Side-chain replacements in a minibinder against penicillinase repressor

The chemical problem at this site was how to cover a greasy surface interrupted by charges. The target, a penicillinase repressor from the PVC group of bacteria, presented helices on which leucine, isoleucine and methionine lay close to arginine, aspartate and glutamate. Burying hydrocarbon generally favors association, whereas stripping water from a charge is costly unless a partner is supplied. The binder was a 63-residue protein with two helices. All structures and binding effects described here were computed, not measured, and may be mistaken.

The target sequence: MASLTAGELDVMRILWDRGKLKPAEIQQLYPRPIKNAAVRFQLRVLLEKGHVSRRKVGKAYYYAAVTRRDGALRKMARRMADAFSGGSTAGLIAELIKSEKLTADEIRELKRIAGEKPGNANDTRGENQ

The starting binder: SSSNLSSKEAENLIIGFFLWMLGKIILIEAENSGKNYSEEEKEIAKEAKFLAKDILEYLKRKQ

Predicted structure:
């Protein structure tokens, strides 16, 4: 599935939080000024990308998210790996660590969150009873 | 993991945190260290950071 741009993500966030909405309602909820035509353009792109569906009720279309929030997250992880690590998630983590822009505490937290034990806080495996 | 998150939500927290930190680091490197990223690469990093922030905030609201 195709990725989301920043503007498209704002629309998706509104739909994830509020459910199905008309373009005018999305426009009203947008976090900054936006023209109705720009909202409709983004909805058309999201529809083509398969991220939203629509249904006509009376004279208006209602749009709802098809892509789940966690699905979008995983797709972005793949995009990052593709762009910066040749598709390798492990390579992406290694690049982050090599950047030297992270503190020792941040590296430990990242490893803990990634499901690895922070093996160098005390012993590589000694604290894991 | 947090006492209020499911196993899947904890996994999403991990992925979100990785994307946020990596996106942040790439953008810092682009500005400060002379490392040359394409405009597309910088846009991808910005999008990743933005989506990651949304996921982290959403999971915070669910606890």

Each variant was built from, and compared with, the best design up to that point, called the reference. Replacements were always in the binder.

1. Basically, I to K at position 14, F to T at position 18 and M to K at position 21 pushed predicted binding far upward. On the binder's first helix, K21 kept methionine's contacts with target L96 and L102 and added a salt bridge to E106, suggesting that lysine suited a boundary between grease and charge. Binder T18 touched target L92, I93 and L96, where phenylalanine had met only I93, while K14 traded target I113 and A114 for I93. No single replacement could take the credit, and all three entered the reference.

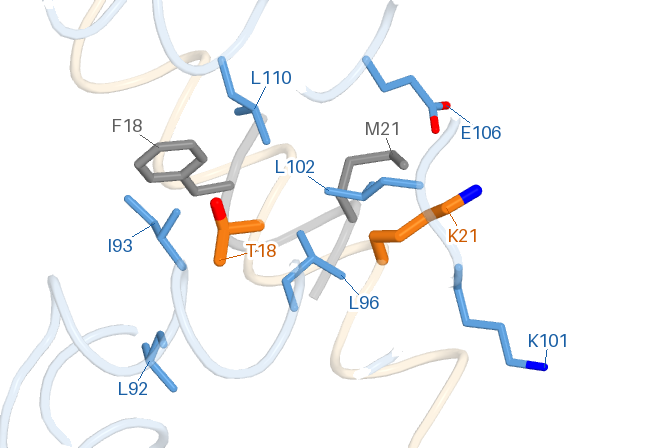
M to K at position 21 and F to T at position 18 near target I93, L96 and E106, with old side chains gray, new ones orange and target residues blue. Dashes in these pictures mark polar contacts in a single prediction; the text follows the consensus of the predictions, so the two can differ.

2. With I to V at position 25, I to T at position 55 and R to K at position 61, predicted binding came out about equal to that of the reference. Binder V25 still touched target K101, and T55 kept target L73 but let go of R69. Position 61 lost both a salt bridge to target D17 and an unfavorable approach to R69, changes that may have offset each other. The reference stayed.

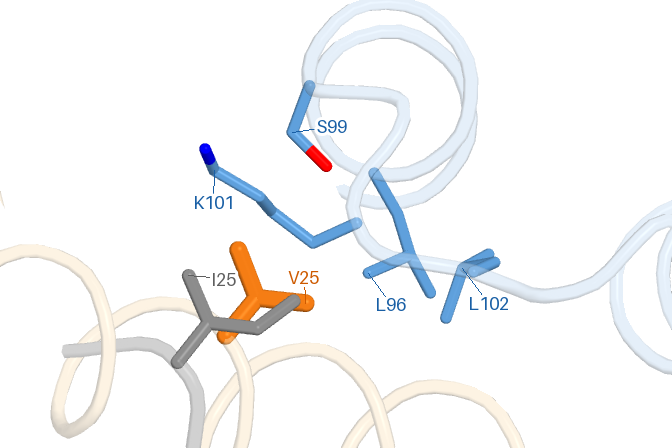
I to V at position 25, beside target S99 and K101.

3. The variant with I to M at position 44 was expected to bind more tightly than the reference. From the second helix, isoleucine had rested against target R79 and M80; methionine kept both and also reached M76 and A83. Its longer, unbranched chain probably followed this largely nonpolar surface more closely. The replacement was carried forward.

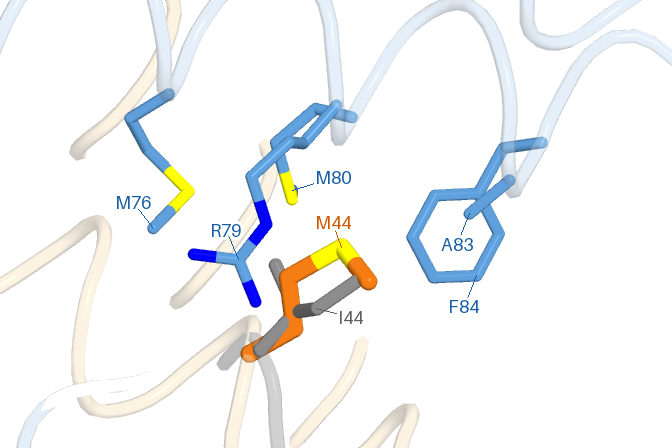
I to M at position 44, with target M76, R79, M80 and A83.

4. G to L at position 16 greatly weakened predicted binding. Glycine, on the first helix, had only grazed target L73, and with leucine the binder could not be placed reliably on the target. Crowding was a plausible cause, though there were no new contacts to confirm it. Glycine was retained.

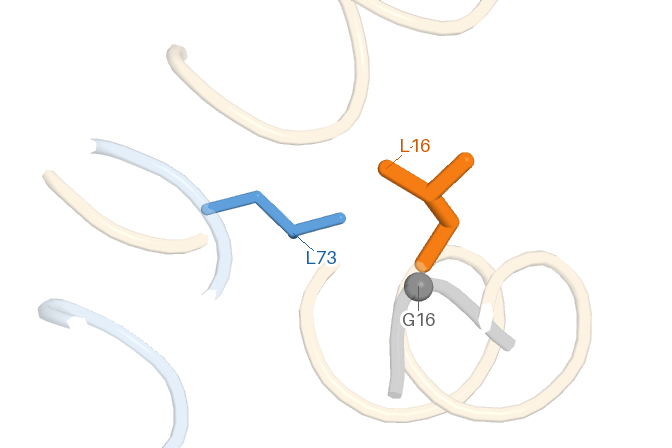
G to L at position 16, near target L73.

5. Basically, M to G at position 44, L to E at position 51 and E to D at position 57 drove computed binding sharply downward. No dependable arrangement of the complex emerged. Glycine removed the side chain that had covered target M76 and M80, while glutamate put a charge where leucine had nestled among target L9, W16, A72 and M76. Either could have been costly; binder E57 had made no lasting contact. The variant was dropped.

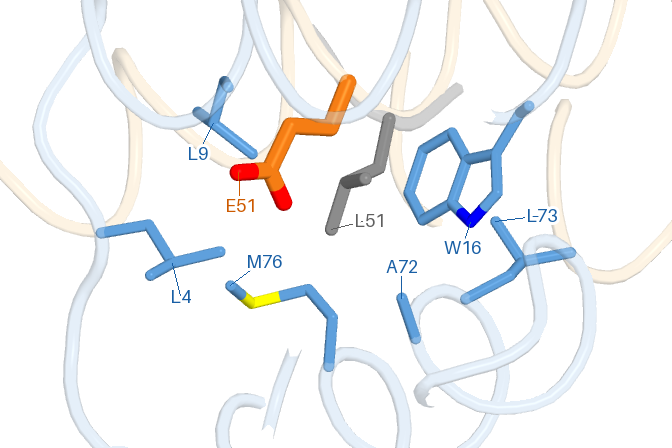
L to E at position 51, overlaid on the reference's pose, with target L9, W16, A72 and M76.

6. With K to M at position 60, modelled binding came out about level with the reference. Near the end of the second helix, lysine had skimmed target I113, and methionine skimmed L110 and K111 instead. The binder shifted, gaining a salt bridge from its K14 to target E95 but losing contact between its T18 and target I93. The exchange brought no evident advantage, and lysine stayed.

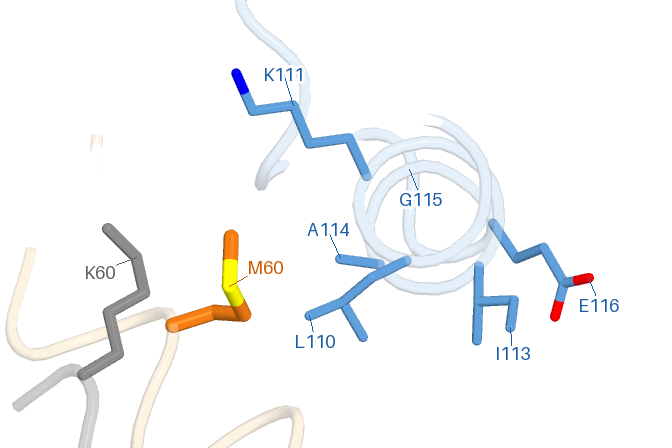
K to M at position 60, near target L110, K111 and I113.

7. The variant with K to L at position 14 and I to A at position 55 was predicted to hold the target more tightly than the reference. Binder K14 by then had no consistent partner, whereas leucine settled against target I93, L110 and I113. Binder A55 kept target L73 and gave up R69. Covering the nonpolar patch seemed the likelier source of the gain, but the effects were not separated. Both replacements were kept.

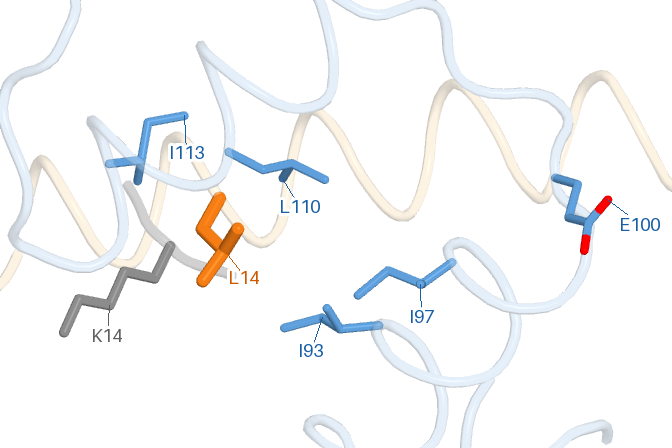
K to L at position 14, with target I93, L110 and I113.

8. L to F at position 19, Y to F at position 37 and D to E at position 54 severely weakened computed binding. The complex had no trustworthy geometry. Binder L19 had fitted against target M76, A77 and M80, where a rigid ring may have been too bulky. Binder D54 had formed a salt bridge with target R69, which a longer acid might have disturbed, and Y37, in the binder's loop, had leaned on target F84. The cause remained unresolved, and nothing was carried forward.

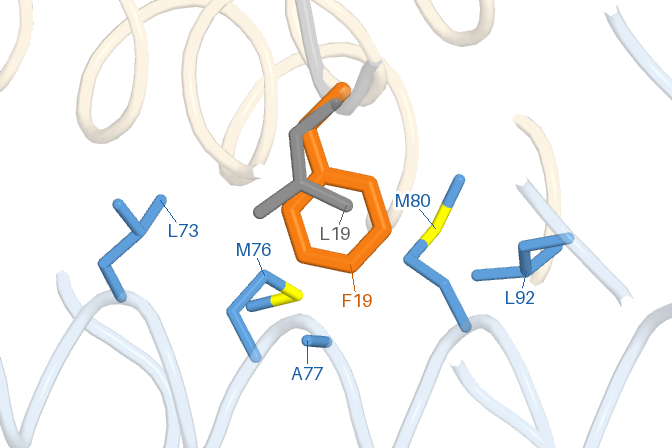
L to F at position 19, facing target M76, A77 and M80.

9. Basically, S to N at position 3, G to Y at position 16 and D to N at position 54 sent predicted binding far downward. Position 3 had no regular partner in either form. Binder Y16 lay against target L73, but the binder's N12 and I15 lost that residue, hinting again that bulk at position 16 was disruptive. Neutral N54 touched target L9 and R13 but forfeited the salt bridge to R69. The reference stood.

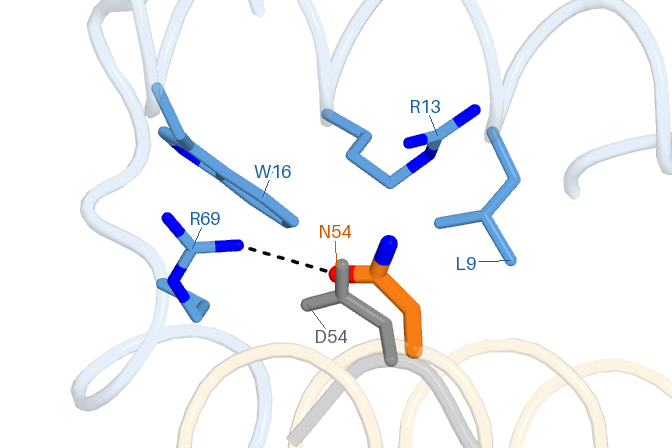
D to N at position 54, with target L9, R13, W16 and R69.

10. With L to G at position 22 and F to K at position 50, modelled binding came out much weaker than for the reference. Binder L22 had pressed against target L92 and L96, while glycine only brushed the surface and may also have loosened the helix. Binder K50 gained a salt bridge to target D10 and a hydrogen bond to the backbone of A6, but approached the target's positive R13 and R32. Neither replacement was kept.

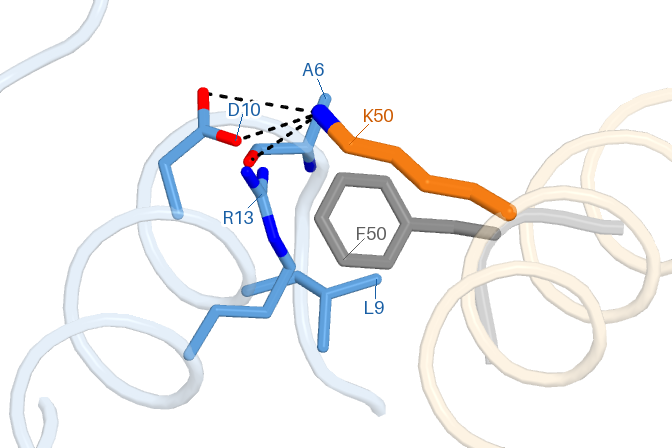
F to K at position 50, near target A6, L9, D10 and R13.

11. The variant with L to I at position 14, L to F at position 51 and Y to E at position 58 was expected to bind far less tightly than the reference. Binder I14 exchanged target L110 for A114, and F51 exchanged target W16 for L4. Binder E47 lost its hydrogen bond to the backbone of that same L4, perhaps displaced by the ring. Binder E58 paired with target R69 but sat near the negative D17. Despite new salt bridges to target R13, the variant was set aside.

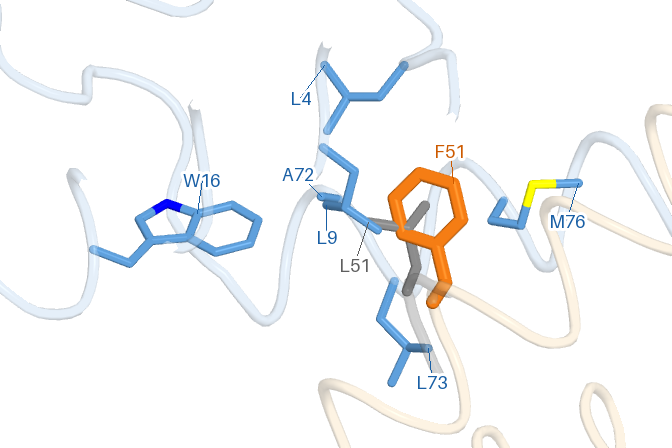
L to F at position 51, with target L4, L9, W16 and M76.

12. A to K at position 10 and L to Y at position 56 improved predicted binding. Binder L56 had lacked a steady partner, whereas tyrosine lay against target E109 and hydrogen-bonded to it. Binder F17 also picked up target E109 and I113, although it lost L102. Position 10 only grazed target I113 before and after, so tyrosine's reach and hydroxyl offered the more plausible, though unproven, explanation. Both joined the reference.

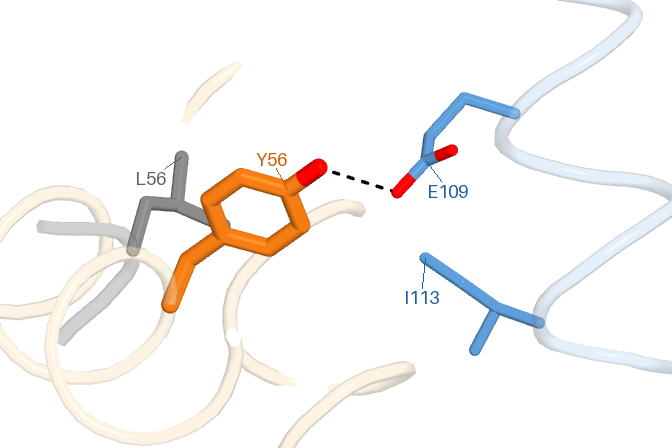
L to Y at position 56, beside target E109 and I113.

13. Basically, E to N at position 41 left computed binding about where it was. Both side chains, early in the second helix, rested on target F84, suggesting that this contact did not need a negative charge. Binder Q63 lost its hydrogen bond to target R112 without an evident penalty. Glutamate remained.

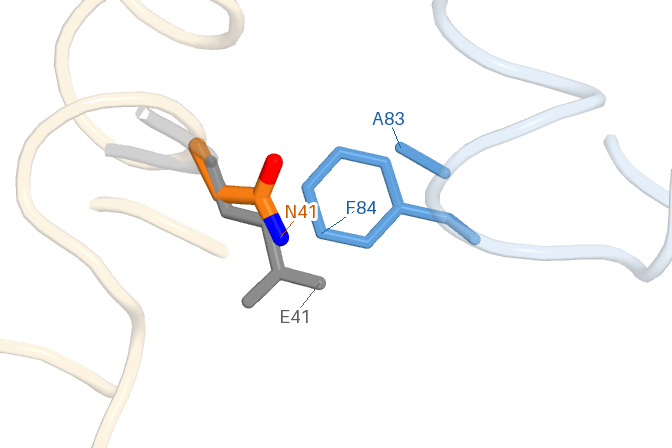
E to N at position 41, beside target A83 and F84.

14. With L to I at position 22, L to A at position 51 and Y to H at position 56, predicted binding came out far weaker than for the reference. Binder I22 preserved most of leucine's contacts. However, A51 scarcely reached the target where leucine had met A72 and L73, and H56 lost the hydrogen bond and packing with target E109. Those two shortened side chains were the natural suspects, and the reference was unchanged.

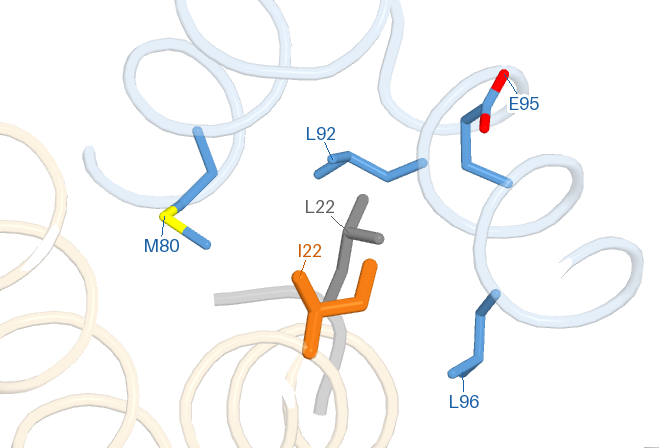
L to I at position 22, with target M80, L92, E95 and L96.

15. The variant with T to S at position 18, L to R at position 19 and Q to N at position 63 was predicted to bind much less tightly than the reference. Its placement on the target was uncertain. Arginine brought a large, charged group to the nonpolar patch of target M76, A77 and M80, a probable mismatch. Trimming binder T18, which had touched target L92, I93 and L96, or Q63, which had bonded to target R112, could also have contributed. All three were discarded.

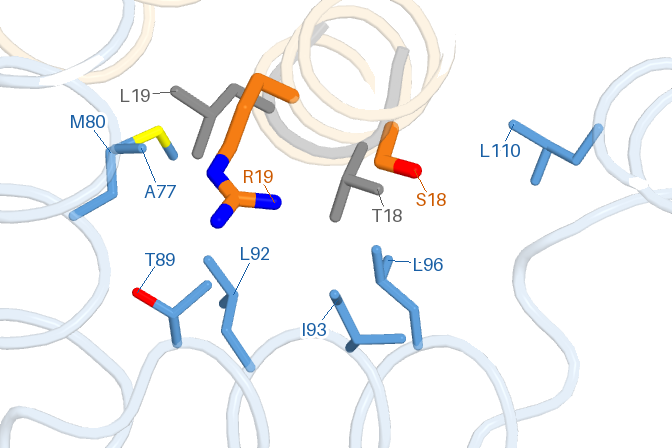
L to R at position 19 and T to S at position 18, near target A77, M80, L92 and I93.

16. L to I at position 22, made alone, had essentially no effect on modelled binding. Isoleucine held on to target L92 and L96 while releasing M80 and E95, so either aliphatic shape appeared adequate. This pointed to positions 51 and 56, singly or together, as the source of the loss in variant 14. Leucine stayed.

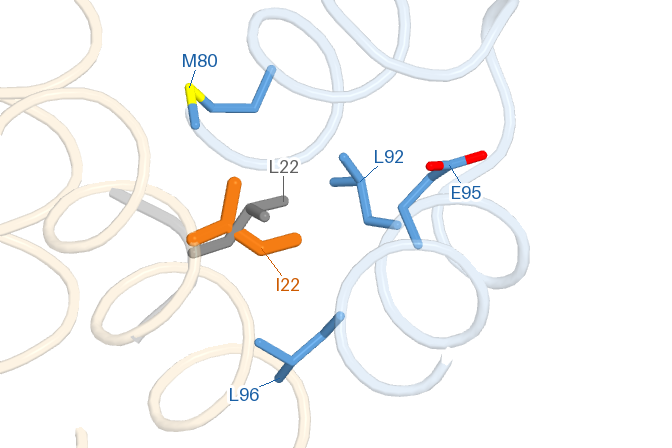
L to I at position 22, facing target M80, L92, E95 and L96.

17. Basically, L to F at position 13, M to V at position 44 and Y to A at position 58 pushed expected binding steeply downward. Binder F13 still met target I113 and A58 still met target R69, while the shorter V44 lost target A83. Elsewhere, the salt bridge from binder K24 to target E106 disappeared. Reduced coverage may have mattered, but the contacts did not fully explain so large a fall. The reference held.

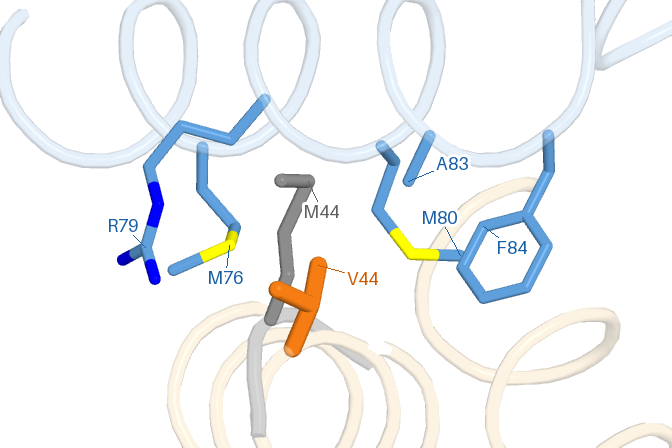
M to V at position 44, with target R79, M80 and A83.

18. With A to G at position 52, computed binding came out roughly the same as for the reference. Both residues made only glancing contact with target L73, so the methyl group apparently contributed little to the interface. New contacts elsewhere, including binder Y56 against target I113, brought no clear benefit. Alanine was retained.

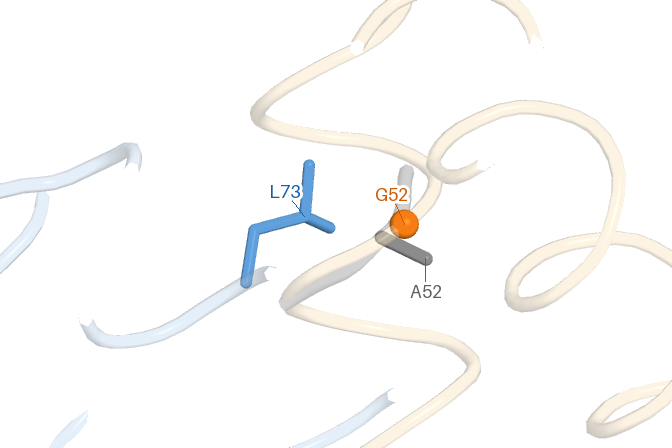
A to G at position 52, near target L73.

19. The variant with F to M at position 50 was expected to bind about as well as the reference. Phenylalanine had covered target L9 and D10, while methionine covered A6 and L9. A flexible nonpolar chain seemed able to stand in for the ring, and the reference was left as it was.

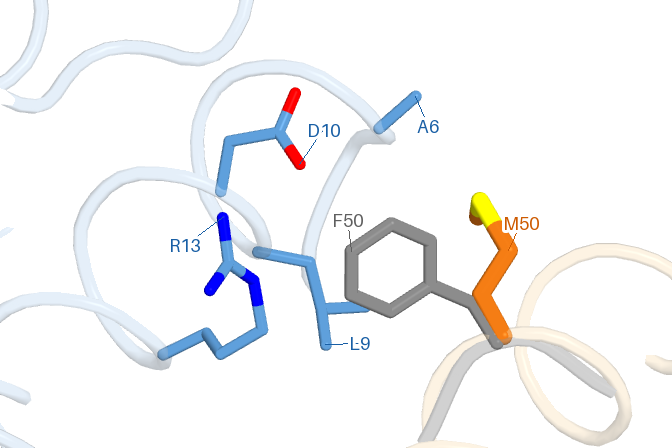
F to M at position 50, with target A6, L9 and D10.

The best design overall was variant 12, predicted to bind far more strongly than the start, with a confidently modelled interface. It differed from the starting binder in carrying K10, L14, T18, K21, M44, A55 and Y56.

Its sequence: SSSNLSSKEKENLLIGFTLWKLGKIILIEAENSGKNYSEEEKEMAKEAKFLAKDAYEYLKRKQ

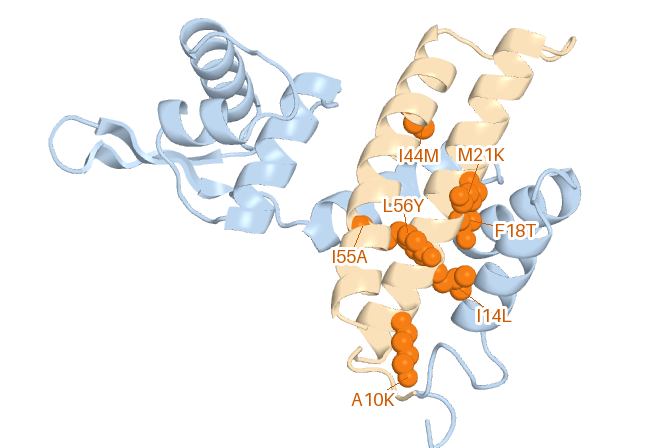
The whole final complex, with the target pale blue, the binder pale orange and side chains that differ from the start as orange spheres.

For this target, the predictions favored a closely fitted nonpolar center with polar partners around it. On the binder's first helix, that meant leucine at position 14 against target I93 and I113, leucine at 19 against target M76, A77 and M80, and leucine or isoleucine at 22 against target L92 and L96, with a compact threonine at 18 alongside. On the second helix, they favored methionine at 44 over target M80 and A83, leucine at 51 beside target A72 and L73, and phenylalanine or methionine at 50 over target L9.

Around the edge, the favored design paired binder K21 with target E106, binder D54 with target R69, and binder Y56 with target E109, although these preferences, like several in the center, rested on combined replacements. The predictions argued against bulk at binder position 16 and, less directly, against charges or aromatic rings at 19 and 51 or shrinking the side chains at 22, 44 and 51. Extra salt bridges did not rescue variants that also altered this central packing.